The target is the 3-keto-disaccharide hydrolase domain-containing protein from Phragmitibacter flavus.

Target sequence: MIKFAAFLLLFGIASVQAESKSFEFNFDDWPEGQPKEEAFVVDGKFSITAKDGNKALVAEVGELVEACVLLGDSARGSASIQAKVFSSRKGRSLPRYSIGVHGQSGYRLVVAPAQKQLQLTKSDEVVKSVPLEWPNEAWFHVKLEVKQLGEKQWTITAKAWADGVEEPTEGQMVHEDATLRGQGKCSLWATPYSGTPIYFDDVKIAISLE

Starting antibody Fv, numbered sequentially along each chain: VH: DVQLQESGPSLVKPSQTLSLTCSVTGDSVGTNYYSWIRKFPGNRLEYMGYVFYDGKAFYNPSLKSRISITRDTSKNQYYLDLNSVTTEDTATYYCANGTLAYWGQGTLVTVSA VL: DIVLTQSPATLSVTPGNSVSLSCRASQSIGSTLHWYQQKSHESPRLLIKAAKLLESGIPSRFSGSGSGTDFTLSINSVETEDFGMYFCQQSYTGLRTFGGGTKLEIK

The two are predicted to dock like this:
């Protein structure tokens, strides 16, 4: 950082940014079968399998209500996770899945087709929801960002959009939080009980190192 | 945050139905899933099953012919019914959330003539 | 069914000493193994999630290790409040199962 840089040079060269680290998981170099240890499975059974010519992380069908896997490194500050998710109904049984930040008790963005809602949860409590149009038998994009703007100033932004559509510039849910103290890895969640496999691919994670 | 409390009879006669209620606060039985577990004399724990937020249930196969787990979202409660009990069903019964992170205090149910 | 075998059944220890408790699964379950403590007249308390993730509020003298079929709970410098029952539990399948327990008692 150059302390003496002119105002224009500071914005162009020496702008102060929190250090960040990013992770990308497309699973293409992962063997089929049991996922690598980078996918830290907390509950249930996940596998790597081919889907539409690419490898994906799959929450396998089973009797377990909810499976969970942790990805990336633990973070206390700003964190974001984005993924594309393929899911299908089985008759009247609808899938449910989510992405999360700051461990298992942090914020989650929940795709809940049975409730026709996209939900934002904090410690498993719904804090905001909006109507959802969930695409059966199609990829669907989800993004959750928790951004620390100050010591007690946090903005949570959630987006969901159809495959083949550009990422929205604005969040479908924006939530302010003054008391966030969460810490942990980002997460993927799925409901094996719903009767169809749920595929995750193109997972992108960014975390603040401070 | 999430609190669970079991209620129901402490004594049940053989061949009758054991019925218990779990009252949940700080979370919704309509948006999450909830479990029943029992602990036998001698400290053996047995997972009995769960009810899912849509009302579907999973049951331990060893109990499948006798067990029913249901819920009432308007009261934020869920229930255990165990039919045709014997003295071998004497145990402390716990309700718990789906991840088994939050447990009720437990209620001892004795099956005796 | 996935059977979890805990050993030893009883472990006598002088406070201040360290102990290790074993849980062995009848098949590979990856890291989907959790540890609970239950003291007399209390409900089970989650200590460790997913083999090695320490729950919030649990003292750092507790730690977990292992994957696949062999898992260990370690207590470094046992304190008097640590005496009681310890159970392992798996969430690999919908039918959760528990180990038979290890009783930790004062020597």
């Amino acid at each position: 950082m150059i302390k003496f840089a002119a105002f224009l040079l500071l914005f162009g060269i020496a702008s102060v940014q929190a250090e960040s680290k990013s992770f990308e998981f497309n699973f293409d170099d992962w063997p089929e079968g049991q996922p690598k240890e980078e996918a830290f499975v907390v509950d249930g059974k996940f596998s790597i399998t081919a889907k539409d010519g690419n490898k994906a992380l799959v929450a396998e069908v089973g009797e377990l209500v909810e499976a969970c896997v942790l990805l990336g490194d633990s973070a206390r500050g700003s964190a974001s996770i984005q993924a594309k998710v393929f899911s299908s109904r089985k008759g009247r049984s609808l899938p449910r899945y989510s992405i999360g930040v700051h461990g298992q008790s942090g914020y989650r963005l929940v795709v809940a087709p049975a409730q026709k809602q996209l939900q934002l949860t904090k410690s498993d409590e719904v804090v905001k929801s909006v109507p959802l149009e969930w695409p059966n038998e199609a990829w669907f994009h989800v993004k959750l960002e928790v951004k620390q703007l100050g010591e007690k100033q946090w903005t949570i932004t959630a987006k969901a959009w159809a495959d083949g559509v550009e990422e929205p510039t604005e969040g479908q849910m924006v939530h302010e939080d003054a008391t966030l103290r969460g810490q942990g890895k980002c997460s993927l969640w799925a409901t094996p009980y719903s009767g169809t496999p749920i595929y995750f691919d193109d997972v992108k994670i960014a975390i603040s190192l401070e | 945050d999430v609190q669970l409390q079991e209620s129901g009879p402490s004594l049940v006669k053989p061949s009758q139905t054991l019925s218990l209620t779990c009252s949940v606060t700080g979370d919704s039985v309509g948006t999450n899933y909830y479990s029943w577990i029992r602990k036998f004399p001698g400290n053996r724990l047995e997972y009995m099953g769960y009810v899912f937020y849509d009302g579907k249930a999973f049951y331990n196969p060893s109990l499948k012919s006798r067990i029913s787990i249901t819920r009432d979202t308007s009261k934020n409660q869920y229930y255990l019914d165990l039919n045709s009990v014997t003295t071998e069903d004497t145990a402390t019964y716990y309700c718990a959330n789906g991840t088994l992170a939050y447990w009720g205090q437990g209620t001892l149910v004795t099956v005796s003539a | 069914d996935i059977v979890l075998t805990q050993s030893p059944a009883t472990l006598s220890v002088t406070p201040g000493n360290s102990v290790s408790l074993s849980c062995r699964a009848s098949q590979s379950i990856g890291s989907t193994l959790h540890w609970y403590q239950q003291k007399s007249h209390e409900s089970p308390r989650l200590l460790i999630k997913a083999a090695k993730l320490l729950e919030s509020g649990i003292p750092s003298r507790f730690s977990g290790s292992g994957s696949g079929t062999d898992f260990t709970l370690s207590i470094n410098s046992v304190e008097t409040e640590d005496f009681g029952m310890y159970f392992c539990q798996q969430s690999y399948t919908g039918l959760r199962t528990f180990g038979g327990g290890t009783k930790l008692e004062i020597k």

Every structure and binding outcome described here was computed, not measured.

## Heavy-chain position 33

The first edit changed heavy-chain Tyr33, which rested against target Val65, to Leu. Predicted affinity was far lower than for the starting sequence, which remained the working design. The variant could not be placed reliably on the target, so I can only infer that leucine lacked the reach or broad face of tyrosine.

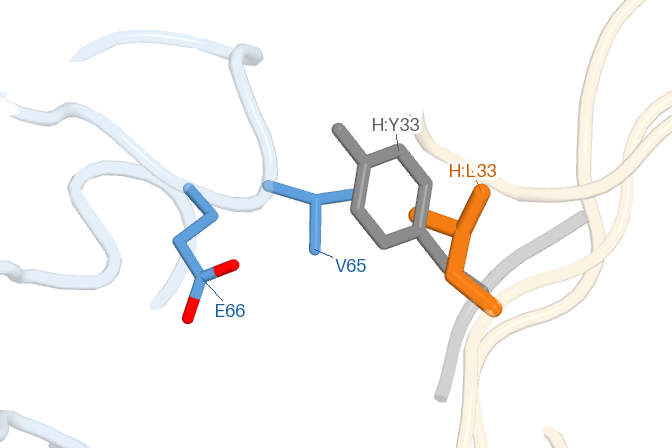
Heavy-chain Tyr33 to Leu beside target Val65 and Glu66, with the old side chain gray, the new one orange and target residues blue. The close-ups each come from a single predicted structure, whose polar contacts are dashed; a bond that most other predictions lack is treated as absent in the text.

## Heavy-chain position 58

Heavy-chain Phe58 lay against target Glu63. If it became Met, the prediction ran, binding would stay about the same, and the edit was not kept. Methionine only grazed Glu63, suggesting that the ring's contact there was dispensable.

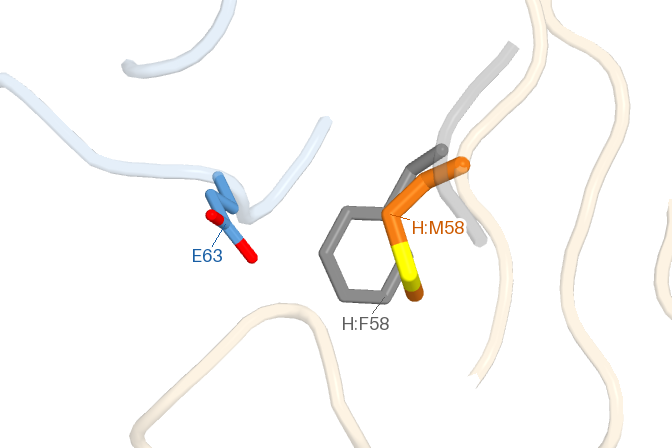
Heavy-chain Phe58 to Met beside target Glu63.

## Light-chain position 32

Light-chain Thr32 sat against target Val41, Val42 and Asp43. When it was changed to Ser, predicted binding was greatly weakened. No dependable pose emerged. Serine keeps the hydroxyl but lacks the methyl group, which probably helped fill the space beside the target's valines.

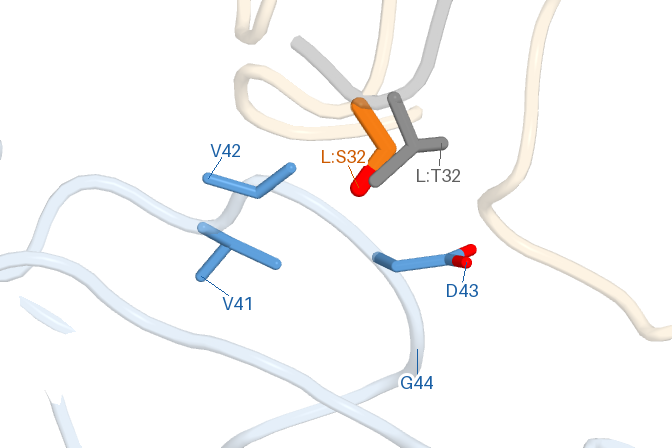
Light-chain Thr32 to Ser with target Val41, Val42, Asp43 and Gly44.

## Light-chain position 93

Light-chain Thr93, in CDR-L3, only brushed target Leu64 and was changed to Pro. The predicted effect on binding was strongly negative, and the pose was uncertain. So slight a contact hardly explains this; proline may have distorted the loop by restricting its backbone.

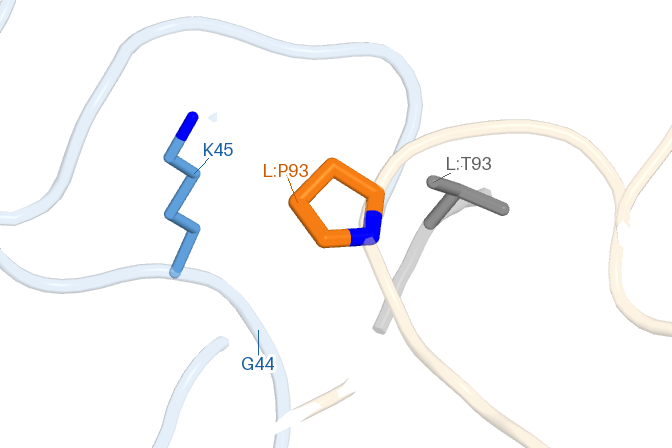
Light-chain Thr93 to Pro, overlaid on the earlier design's pose, with target Gly44 and Lys45.

## Light-chain position 92

Light-chain Tyr92, which leaned on target Lys45, was changed to Gln. The model suggested that this hindered recognition of the target, though it gave no trustworthy complex. An aromatic ring offers a flat surface to lysine's long side chain, which flexible glutamine may not have matched.

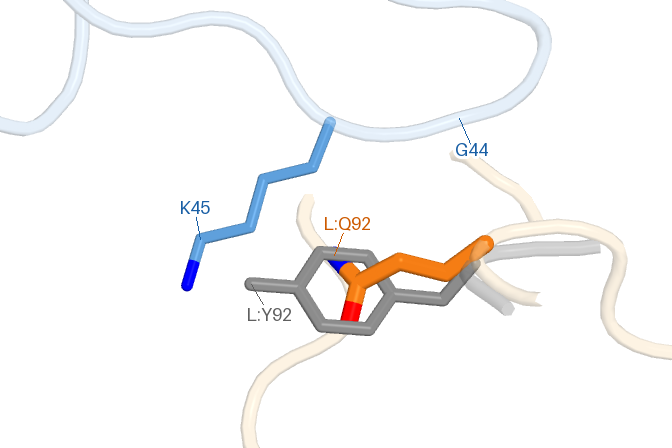
Light-chain Tyr92 to Gln near target Gly44 and Lys45.

## Heavy-chain positions 31 and 50, light-chain position 31

This variant combined heavy-chain Thr31 to Ile, heavy-chain Tyr50 to Glu and light-chain Ser31 to Tyr. Thr31 had scarcely reached target Arg96. Tyr50 had hydrogen-bonded to the target backbone at Glu63 and touched Val65 and Tyr193, while Ser31 had touched target Phe40 and bonded to the backbone of Val41. With all the edits in place, binding was expected to increase, and this became the working design.

Heavy-chain Ile31 packed against target Val126 and bonded through its backbone to Arg96, and heavy-chain Asn32 gained a hydrogen bond to the target backbone at Asp124. Heavy-chain Glu50 just grazed target Val65. Light-chain Tyr31 lay against target Phe40, while light-chain Ser91 lost its packing with target Asp43. Added nonpolar surface may have helped, but no edit can be credited alone.

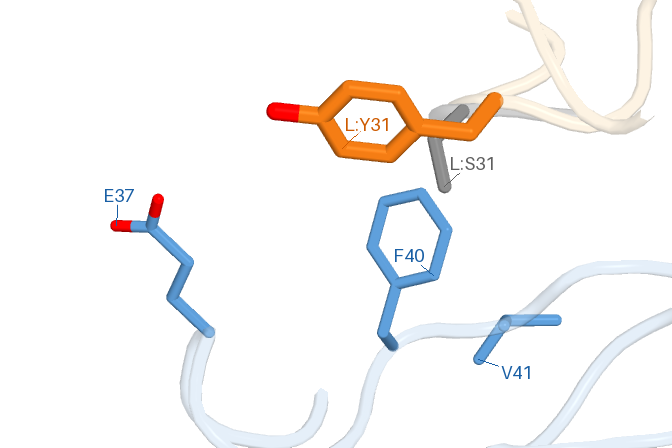
Light-chain Ser31 to Tyr with target Glu37, Phe40 and Val41.

## Heavy-chain position 54

Heavy-chain Asp54, in CDR-H2, hydrogen-bonded to target Tyr193 and was changed to Trp. The variant's predicted affinity was far below the working design's. Tryptophan found no stable contact, although heavy-chain Tyr53 and Phe58 gained packing with target Gln115 and Tyr193, respectively. A small hydrogen-bond acceptor apparently suited this spot better than a bulky ring.

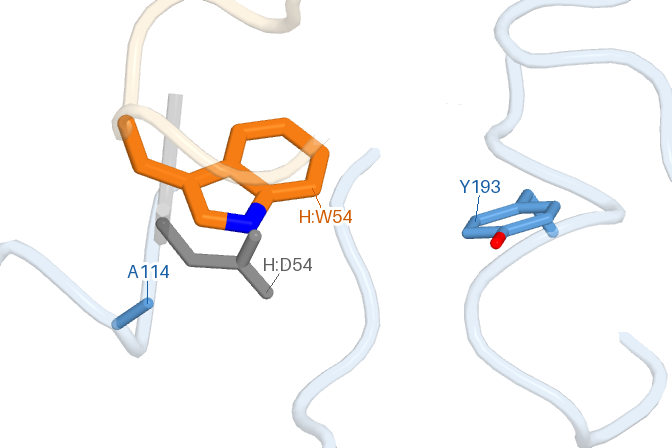
Heavy-chain Asp54 to Trp near target Ala114 and Tyr193.

## Heavy-chain position 33 again

Heavy-chain Tyr33 now touched target Val65 and Glu66 and hydrogen-bonded to the latter. If Lys replaced it, binding was predicted to weaken sharply. Lysine touched Glu66 but formed no salt bridge and left Val65. Heavy-chain Phe52 shifted from target Val65 to Leu64, and light-chain Lys49 lost target Val42, among other rearrangements. Taken with the leucine variant, this suggested a need for tyrosine's combination of ring and hydroxyl.

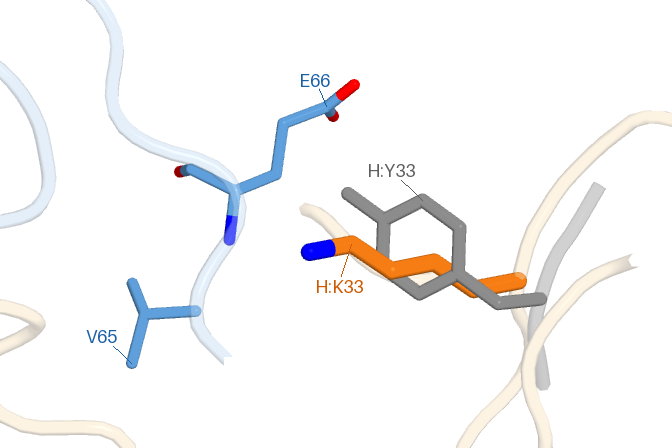
Heavy-chain Tyr33 to Lys beside target Val65 and Glu66.

## Heavy-chain position 58 again

Heavy-chain Phe58 still rested on target Glu63. When Leu was introduced there, predicted binding improved, and the edit joined the working design. Leucine kept the Glu63 contact, and light-chain Ser91 regained its packing against target Asp43. A compact, branched side chain may have fitted better than a ring or a flexible methionine, though methionine was tried in an earlier background.

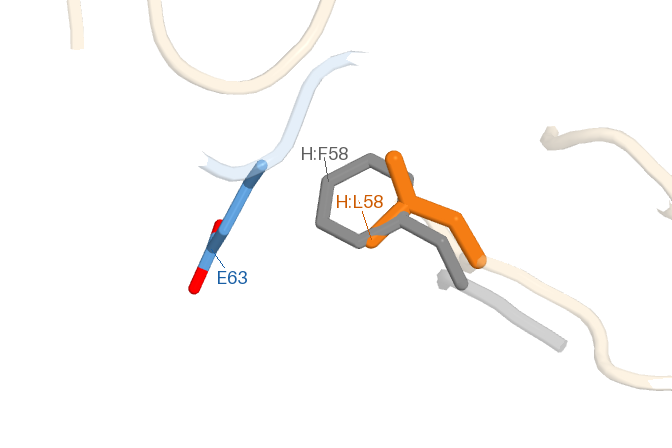
Heavy-chain Phe58 to Leu beside target Glu63.

## Light-chain position 31

Light-chain Tyr31, which packed against target Glu37 and Phe40 and hydrogen-bonded to Glu37, was changed to Lys. The computed effect on binding was negative. Lysine formed a salt bridge with Glu37 and still touched Phe40. The charge pair, probably competing with water, seemed not to repay the loss of the ring's packing.

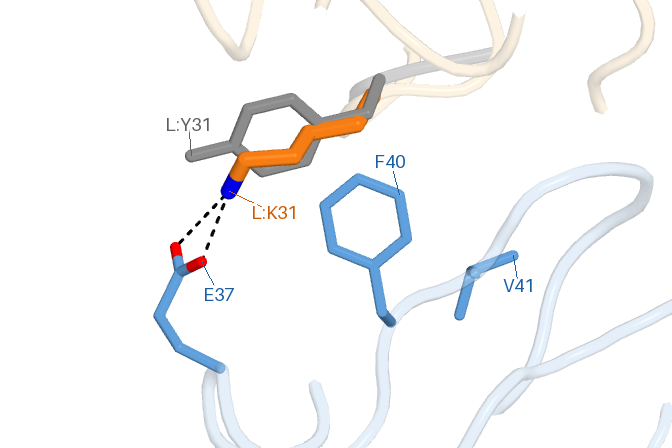
Light-chain Tyr31 to Lys with target Glu37, Phe40 and Val41.

## Heavy-chain position 52

Heavy-chain Phe52, in contact with target Val65 and Tyr193, was changed to Ile. The model suggested enhanced recognition of the target, and the edit was carried forward. Isoleucine kept those partners. Heavy-chain Tyr33 and Tyr53 gained hydrogen bonds to target Glu66, and Tyr53 settled against target Val65, although heavy-chain Leu58 left target Glu63. The smaller side chain probably gave the tyrosines room to approach.

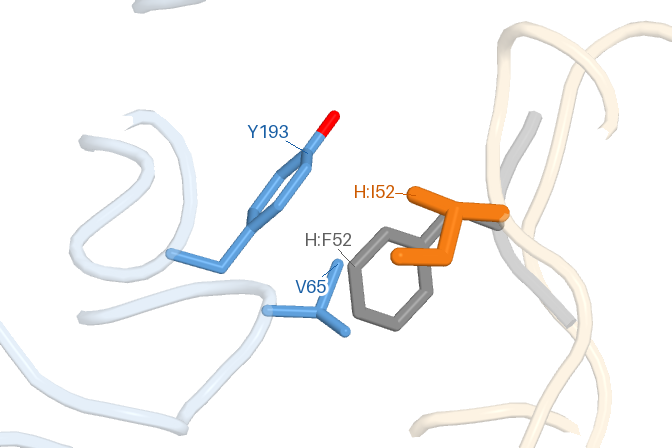
Heavy-chain Phe52 to Ile with target Val65 and Tyr193.

## Heavy-chain position 52 again

Heavy-chain Ile52, lying against target Val65 and Tyr193, was next changed to Tyr. Once this edit was made, binding was expected to decrease relative to the working design. Tyrosine touched the same residues and heavy-chain Leu58 regained target Glu63, but heavy-chain Tyr53 lost its hold on target Val65 and Glu66. That reversal supported the idea that a ring here crowds its neighbor.

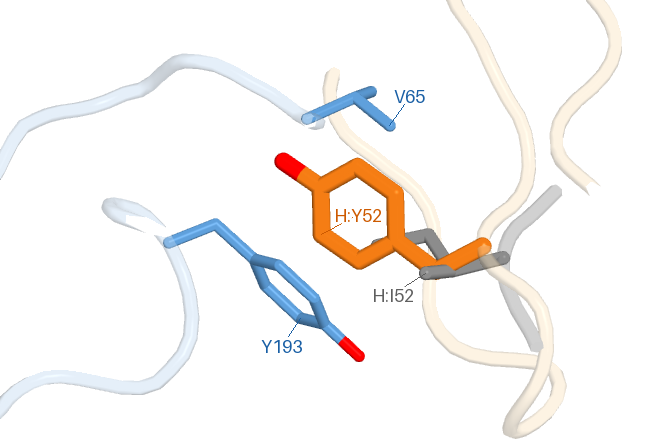
Heavy-chain Ile52 to Tyr with target Val65 and Tyr193.

## Light-chain position 31 again

Light-chain Tyr31, still engaging target Glu37 and Phe40, was changed to His. Predicted affinity was similar to that of the working design, which kept Tyr. Histidine retained only Phe40; light-chain Lys52 also lost its salt bridge to target Glu37, and heavy-chain Leu58 its contact with target Tyr193. Read alongside the lysine variant, this implied that a ring against Phe40 mattered more than bonding to Glu37.

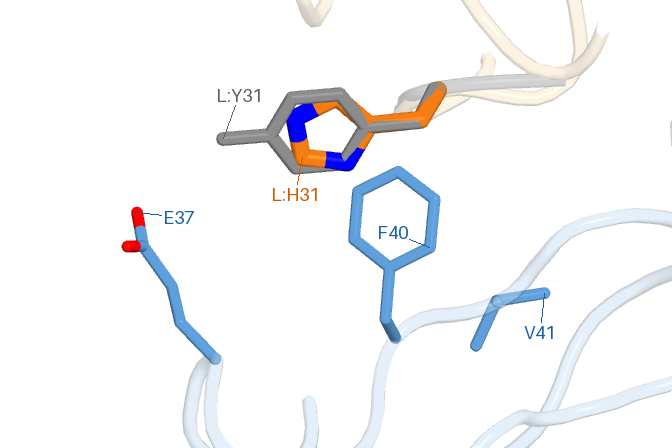
Light-chain Tyr31 to His with target Glu37, Phe40 and Val41.

## Heavy-chain position 32, light-chain positions 91 and 92

This variant combined heavy-chain Asn32 to Leu with light-chain Ser91 to Arg and Tyr92 to His. Asn32 had hydrogen-bonded to the target backbone at Asp124, Ser91 had bonded to target Asp43 and, backbone to backbone, Gly44, and Tyr92 had rested on target Lys45. If all were introduced, binding was predicted to weaken greatly.

Leu32 touched target Asp124 without the hydrogen bond, Arg91 formed a salt bridge with target Asp43 and kept the Gly44 bond, and His92 stayed on target Lys45. Farther off, heavy-chain Lys56 and light-chain Thr32 gained contacts, but heavy-chain Tyr53 lost target Val65 and Glu66, and light-chain Lys49 lost target Val42. Arginine's bulk may have shifted the interface, but the edits' effects cannot be separated.

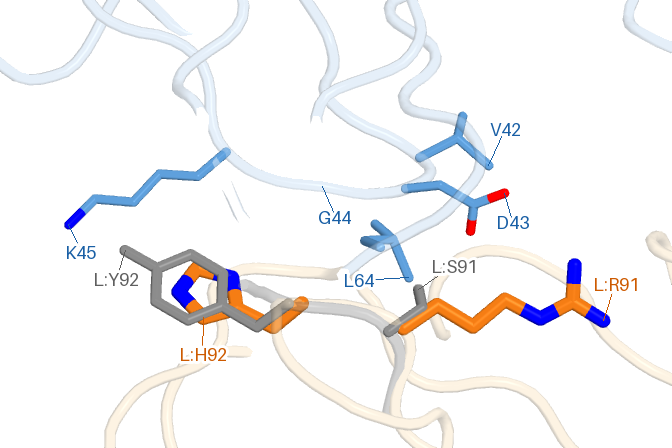
Light-chain Ser91 to Arg and Tyr92 to His with target Val42, Asp43, Gly44, Lys45 and Leu64.

## Light-chain position 52

Light-chain Lys52, in CDR-L2, made a salt bridge with target Glu37 and lay against Phe40. When it was changed to Phe, modelled binding was much weaker. The new ring kept target Phe40 but could not pair with Glu37. Heavy-chain Tyr33 and Tyr53 lost their hydrogen bonds to target Glu66, and Tyr53 also left target Val65. Since the light-chain His31 variant had shed the same salt bridge without evident cost, this wider disturbance may have mattered more.

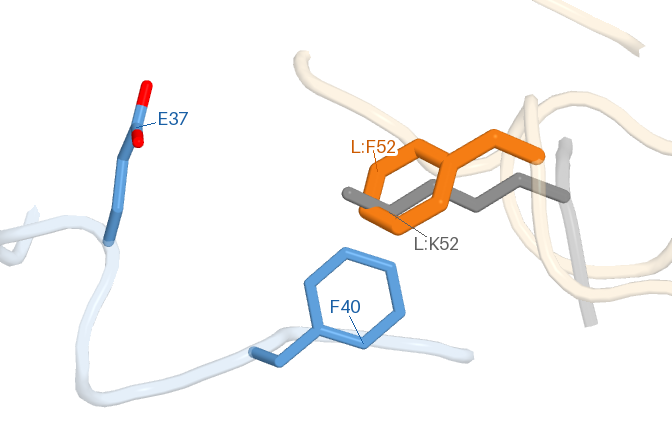
Light-chain Lys52 to Phe beside target Glu37 and Phe40.

## What the predictions favor

The best design carried heavy-chain Thr31 to Ile, Tyr50 to Glu, Phe52 to Ile and Phe58 to Leu, with light-chain Ser31 to Tyr. It was predicted to bind far better than the start, through a confidently modelled interface.

Final sequence: VH: DVQLQESGPSLVKPSQTLSLTCSVTGDSVGINYYSWIRKFPGNRLEYMGEVIYDGKALYNPSLKSRISITRDTSKNQYYLDLNSVTTEDTATYYCANGTLAYWGQGTLVTVSA VL: DIVLTQSPATLSVTPGNSVSLSCRASQSIGYTLHWYQQKSHESPRLLIKAAKLLESGIPSRFSGSGSGTDFTLSINSVETEDFGMYFCQQSYTGLRTFGGGTKLEIK

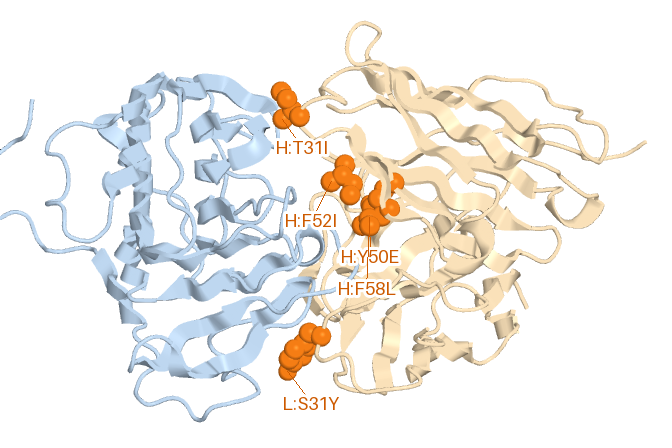
The whole final complex, with the target pale blue, the binder pale orange and side chains that differ from the start as orange spheres.

Around target Val65, Glu66 and Tyr193, the predictions favor heavy-chain tyrosines at 33 and 53, which both pack and hydrogen-bond, supported by compact aliphatic side chains at 52 and 58, and Asp over Trp at 54. Heavy-chain Ile31 and Asn32 extend the interface to target Val126 and Asp124, though their separate worth, like that of heavy-chain Glu50, went untested.

Along the target stretch from Glu37 to Lys45, they favor a light-chain ring at 31, Thr at 32, Lys at 52 and Tyr at 92, with light-chain His34, Lys49 and Ser91 supplying polar partners for target Asp43. They disfavor rings at heavy-chain 52, Phe at light-chain 52, Pro at light-chain 93, and trading a well-packed tyrosine for lysine merely because a target glutamate lies nearby.